Our target was the SWIRM domain of the Arabidopsis thaliana transcriptional adapter ADA2a: PRIYSGLDTWDVDGLLGADLLSETEKKMCNETRILPVHYLKMLDILTREIKKGQIKKKSDAYSFFKVEPSKVDRVYDMLVHKGIGDST

Our starting binder was a nanobody of 118 residues: EVQLVESGGGLVQPGGSLTLSCAASGSIVSKNIMAWYRQAPGKKRELVAGILILGGLVYADSVKGRFTISRDNAKNSVYLQMNSLRAEDTAVYYCAVFNLEPDRAEHWGQGTLVTVSS

Predicted complex (target, then binder):
């Protein structure tokens, strides 16, 4: 396990796929400690399942991922900001 | 196996235009993130443009307004239209795919040389 000494920084710049993220997306990944490529995969899965009607609200998304629901919430909110998902 | 073949490079004068093409094997263009990178002699490979699965477009600041990435899913191809070319655009241009299934691998083509010279 990783040990923190009071400095809790996460910086995705230079990591695989980071070049493809907006500054807002990088900030979210830094805050949530999600790798850029994992974020991009989550985004793709959410988009596909929303378009198929398998995900109609934020909580429907939780079973598709093995990460905390709070991280799923953040990625879902990013999708809504991009105009894909339903905010309700 | 993923195969990416770039074409369209060549010698062009400053202010000129070129269109680069990337033909991909299988149906990978519609299912993956596609990007163009470039590498000039003695420099690091840098992102030029990307097209996300959702259709979102990403451009390096140095090429915004001059370059356009596009794709044709039926032809399994990605394009880079380069206008208003400058000497600093001289580089080997690579097509790349970020395969998000199953293992987040990246694959690169062999590259096509673009030389902008008077």
């Amino acid at each position: 396990p990783r040990i923190y000494s009071g400095l809790d920084t996460w910086d995705v710049d230079g990591l695989l796929g980071a070049d493809l993220l907006s500054e807002t997306e990088k900030k979210m990944c830094n805050e949530t400690r999600i790798l850029p490529v994992h974020y991009l995969k989550m985004l793709d899965i959410l988009t596909r399942e929303i378009k198929k009607g398998q995900i109609k609200k934020k909580s429907d998304a939780y079973s598709f991922f093995k990460v905390e629901p709070s991280k799923v919430d953040r990625v879902y909110d990013m999708l809504v900001h991009k105009g894909i998902g339903d905010s309700t | 196996e993923v195969q990416l073949v770039e074409s369209g490079g060549g010698l062009v004068q400053p202010g000129g235009s070129l269109t680069l093409s990337c033909a991909a094997s299988g149906s990978i263009v519609s299912k993956n993130i596609m990007a163009w990178y470039r590498q000039a002699p003695g420099k690091k490979r840098e992102l030029v443009a990307g097209i996300l699965i959702l259709g979102g477009l990403v451009y390096a600041d140095s090429v915004k307004g001059r370059f356009t990435i596009s794709r044709d899913n039926a032809k399994n191809s990605v394009y880079l239209q380069m206008n208003s070319l400058r000497a600093e655009d001289t580089a080997v241009y690579y097509c790349a795919v970020f395969n998000l299934e199953p293992d987040r691998a990246e694959h690169w083509g062999q590259g096509t040389l673009v030389t902008v010279s008077s």

The site was mostly helical. There the target offered hydrophobic Leu20, Val37, Leu40, Leu43 and Leu79, polar Thr47, acidic Asp19 and Asp44, and basic Lys41, Lys51 and Lys82, while its loops added Leu16, Gly17 and Ile84. I'll number each chain sequentially, without an antibody scheme. Nothing was measured in a lab: structures and outcomes alike were computed. The starting design had no reliable predicted pose.

Round one paired G56I in CDR2 with E101D in CDR3, and the swaps seemed not to matter for predicted binding. Neither version could be placed confidently on the target, so there were no contacts to interpret. The starting design stayed.

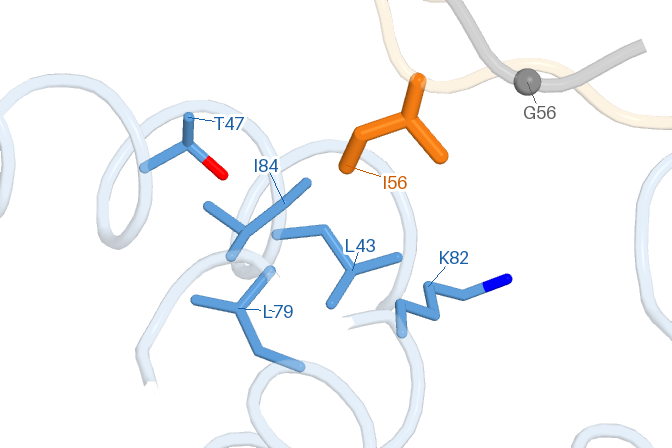
G56I near target Leu43, Thr47 and Ile84, with the old side chain gray, the new one orange and target residues blue. Here and below, any dashes link polar atoms that lie close in one sampled model; the text goes by what most predictions agree on, which may be fewer bonds.

Round two tried L54E and V58F, and the predicted hold was as poor as the starting design's. Adding an acid and an aromatic ring to CDR2 left the pose unresolved, and neither was kept.

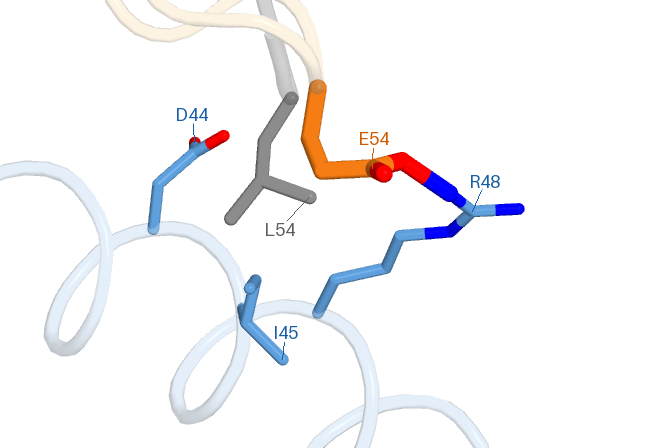
L54E near target Asp44, Ile45 and Arg48, with the old binder laid onto the new pose.

In round three, the L54S, F98L variant was predicted to engage the target more strongly than the start, and it became the best design so far. A credible pose appeared. The binder's Ser54 hydrogen-bonded to target Asp44 through both side chain and backbone and rested against Thr47, while binder Leu98 met target Leu16. A hydroxyl suits an acid, and leucine suits leucine, but either swap could have driven the gain.

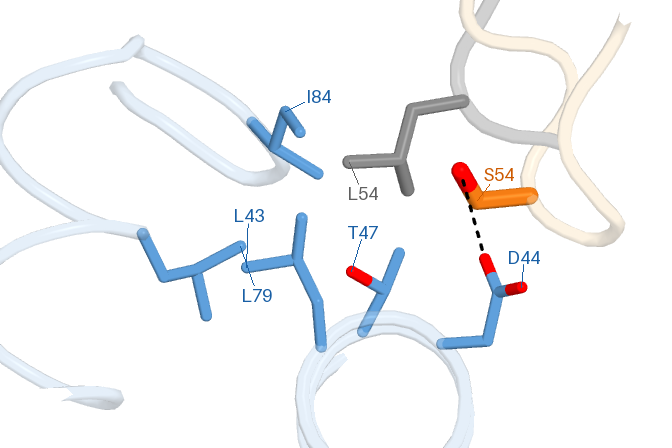
L54S among target Leu43, Asp44 and Thr47.

Round four added G56I and R104P, which seemed to help predicted binding greatly, and both were carried forward. Gly56 had made no steady contact, whereas Ile56 reached target Ile84. Arg104 had only grazed target Leu16 and Leu35, whereas Pro104 sat on target Val37. Binder Leu52 also gained packing against target Leu43 and Asp44, and binder Ser54 against that same aspartate. Better hydrophobic matching plausibly helped, although Ile56 had not rescued the design in round one.

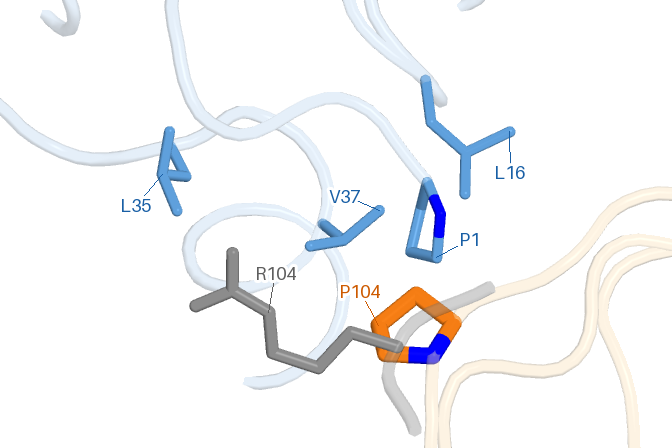
R104P near target Leu16, Leu35 and Val37.

Round five brought L98S and L100Y. Judged against the best design so far, the modelled hold was far looser. Leu100 had lain against target Val37 and Lys41; tyrosine instead met Leu40, Lys41 and Asp44, hydrogen-bonding to the acid. But Ser98 let go of target Leu16, and binder Ile33 and Leu52 lost target Leu40 and Leu43, respectively. The new contacts apparently could not repay the lost packing.

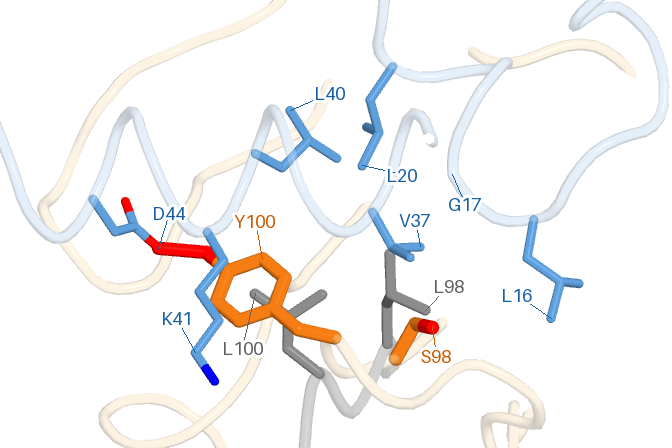
L100Y and L98S with target Leu16, Val37, Leu40, Lys41 and Asp44.

In round six, the L98S, P104L variant was predicted to engage far less strongly. Where Leu98 and Pro104 had covered target Leu16 and Val37, no trustworthy pose remained. Two large setbacks now shared Ser98, which cast suspicion on it without isolating it.

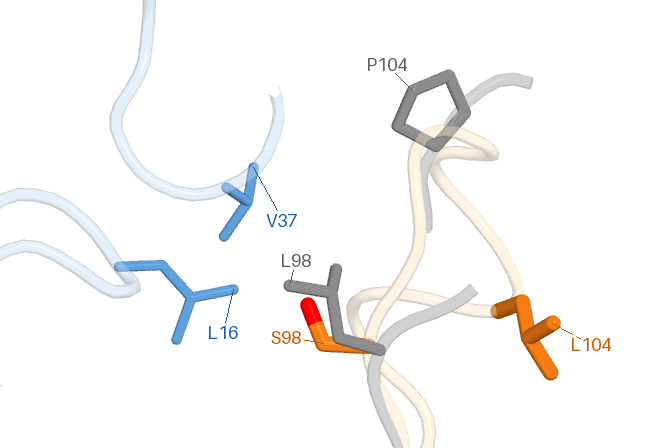
L98S and P104L near target Leu16 and Val37, with the old binder laid onto the new pose.

Round seven's L52Y and A105W seemed to make little difference to predicted binding and were not kept. Leu52 had touched target Leu40, Leu43 and Asp44; tyrosine retained Leu40 and hydrogen-bonded to the target's Leu20 backbone, perhaps offsetting lost contacts. Binder Trp105, for all its bulk, only brushed target Leu16, as alanine had.

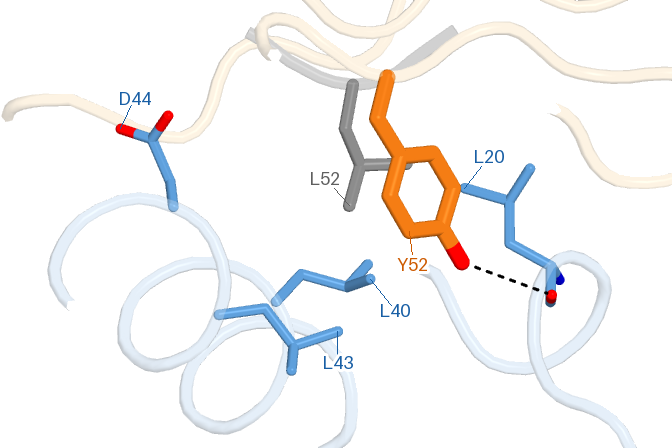
L52Y among target Leu20, Leu40, Leu43 and Asp44.

Round eight combined I53V, E101S and A105S. The predicted hold was firmer, making this the best design so far. Ile53 had packed against target Asp44 and made a backbone hydrogen bond to it, while valine hardly reached it. Ser101 replaced a salt bridge to target Lys41 with a hydrogen bond, and Ser105 still just skimmed target Leu16. These sparser contacts did not explain the gain.

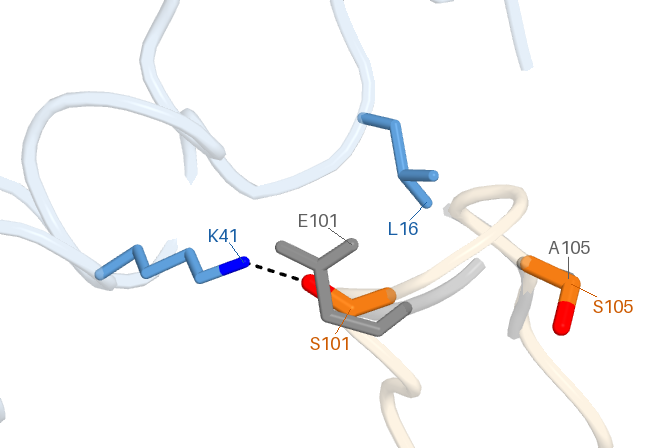
E101S and A105S with target Leu16 and Lys41.

In round nine, the V53I, V58K, E106R variant engaged less strongly in the prediction. Ile53 regained its contacts with target Asp44. Lys58 kept valine's contact with target Leu20, bonded to its backbone and formed a salt bridge with target Glu25, while Arg106 paired with target Asp19. However, binder Ile33 lost target Leu20 and binder Ile56 lost target Ile84, which may have outweighed those additions.

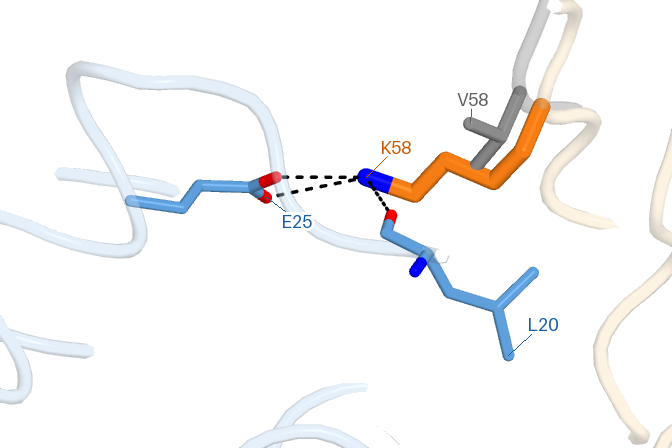
V58K beside target Leu20 and Glu25.

Round ten's V53I, S54Q and V58R seemed to hurt predicted binding. Gln54 reached target Arg48 and Lys51 but gave up serine's backbone bond to Asp44. Arg58 traded target Leu20 for a salt bridge with Glu25, and binder Leu52 slipped off target Leu43 and Asp44. The longer side chains may have unseated CDR2.

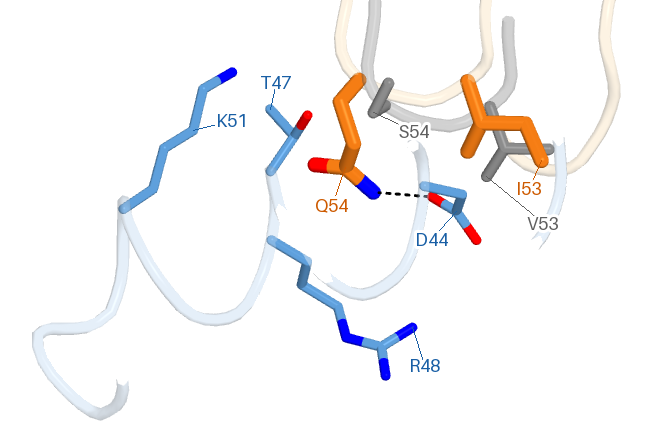
S54Q and V53I with target Asp44, Thr47, Arg48 and Lys51.

Round eleven made I33W and L52V, and the computed hold was far looser than that of the best design so far. In CDR1, Ile33 had touched target Leu20 and Leu40; tryptophan added Val37, Lys41 and a hydrogen bond to Asp44. Yet Val52 scarcely reached the target, and binder Leu100 lost target Leu40. The ring may have crowded its neighbours, or valine may have been too short.

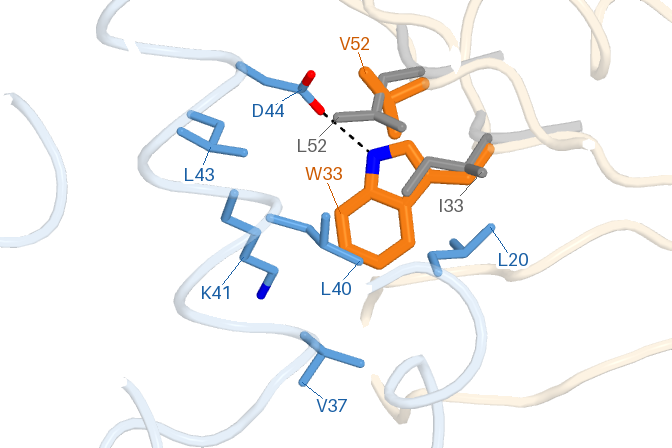
I33W and L52V among target Leu20, Val37, Leu40, Leu43 and Asp44.

In round twelve, the L52K, V58Y, P104M variant was expected to engage far less strongly. The replaced residues had all rested on hydrophobic parts of the target, including Leu40, Leu20 and Val37, and now no dependable pose emerged. Burying a lysine is usually costly, though any of the swaps could have contributed.

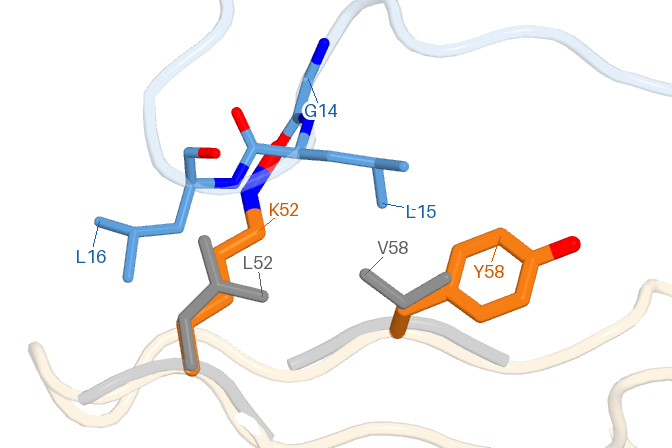
L52K and V58Y near target Gly14, Leu15 and Leu16, with the old binder laid onto the new pose.

Round thirteen's V53I, S101D and D103N seemed to hurt predicted binding slightly. Ile53 recovered its backbone bond to target Asp44, Asp101 turned serine's hydrogen bond with target Lys41 into a salt bridge, and binder position 103 had no steady partner either way. The contacts gave no reason for the dip, although it echoed round eight in reverse.

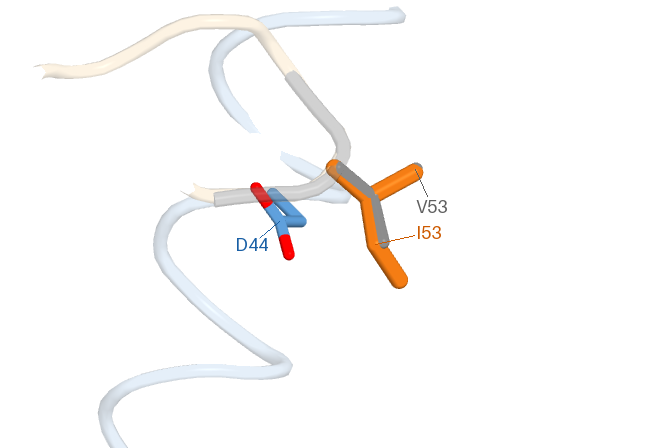
V53I beside target Asp44.

Round fourteen tried V53R and E106F, and the modelled hold was looser. Arg53 formed a salt bridge with target Asp44, which valine had only grazed, and Phe106 lay on target Leu16 as glutamate had. Meanwhile, binder Ser54 lost its backbone bond to target Asp44, and binder Leu52 lost target Leu43 and Asp44. The new bridge may have disturbed a better arrangement.

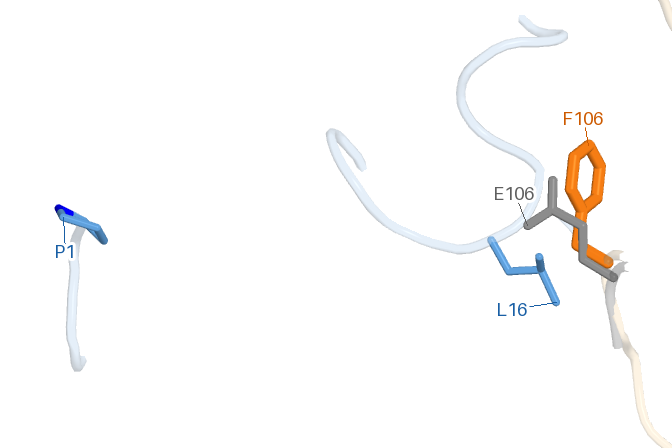
E106F with target Pro1 and Leu16.

In round fifteen, the V53I, V58K variant was predicted to engage less strongly than the best design so far. Ile53 again bonded to target Asp44 through the backbone. Lys58 paired with target Glu25 but also came near the like charge of target Lys82. Binder Ile33 lost target Leu20, and binder Tyr37 lost its hydrogen bond to target Asp19, suggesting a cost elsewhere in the interface.

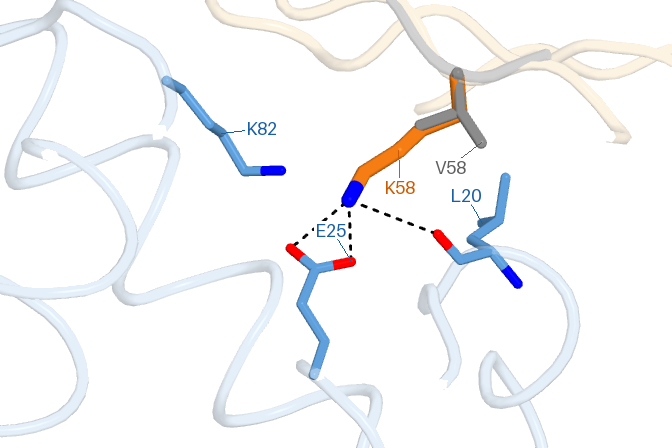
V58K with target Leu20, Glu25 and Lys82.

Round sixteen paired V58K with D103N, which seemed to weaken predicted binding slightly. Lys58 stayed on target Leu20 and added salt bridges to Glu25 and Asp86, while Asn103 found no lasting partner. The binder's Tyr37 bond to target Asp19 and its Ile56 contact with target Ile84 disappeared, possibly cancelling any benefit.

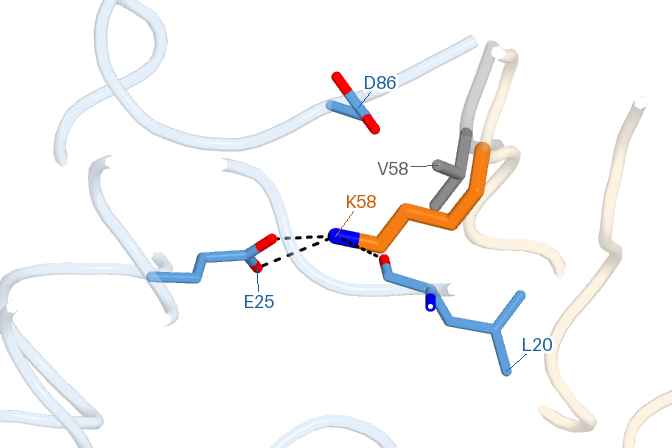
V58K with target Leu20, Glu25 and Asp86.

Round seventeen combined V58K, P102S and E106R, and the predicted hold was neither clearly firmer nor looser. Lys58 and Arg106 added salt bridges to target Glu25 and Asp19, while Ser102, like proline, made no steady contact. Against that, the lysine lay near target Lys82, and binder Ile56 left target Ile84. Gains and losses perhaps balanced, and the swaps were not kept.

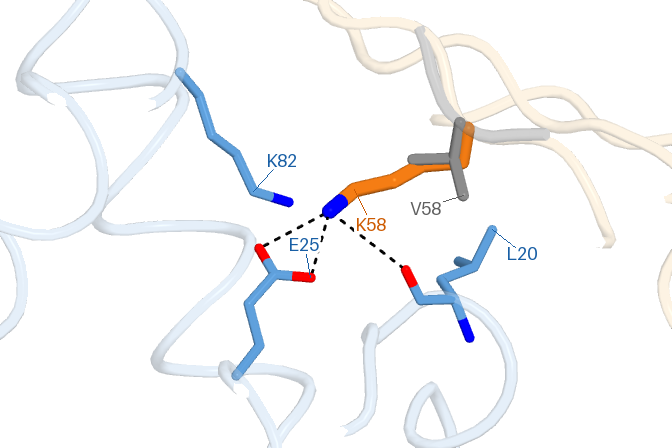
V58K near target Leu20, Glu25 and Lys82.

The best design overall was therefore round eight's, predicted to bind far better than the start, with a confident interface. It carried I53V, L54S, G56I, F98L, E101S, R104P and A105S: EVQLVESGGGLVQPGGSLTLSCAASGSIVSKNIMAWYRQAPGKKRELVAGILVSGILVYADSVKGRFTISRDNAKNSVYLQMNSLRAEDTAVYYCAVLNLSPDPSEHWGQGTLVTVSS

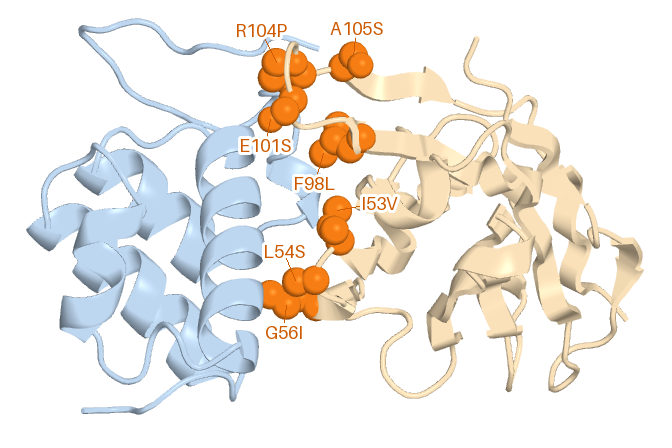
The whole complex, with the target pale blue, the binder pale orange and side chains that differ from the start as orange spheres.

So what did this target want? The predictions favored a broad surface of medium-sized hydrophobic side chains. Naming the binder first in each pair, that meant Ile33 on Leu20 and Leu40, Leu47 and Val58 on Leu20, Leu52 on Leu40 and Leu43, and Ile56 on Ile84. In CDR3, it meant Leu98 on Leu16, Leu100 on Val37 and Leu40, and Pro104 on Val37. For the target's charges, they favored neutral hydroxyls on the binder: Ser54 for Asp44, Ser101 for Lys41 and framework Tyr37 for Asp19.

Because swaps always came in groups, the cautions about single binder positions remain inferences. The predictions disfavored designs with serine at 98, large aromatics at 33 or 100, side chains larger than valine at 53, or valine or lysine at 52, although tyrosine there was tolerated. No variant that added a salt bridge to the round-eight design improved its predicted binding, so the predictions favored preserving the snug hydrophobic fit over reaching for more charged partners.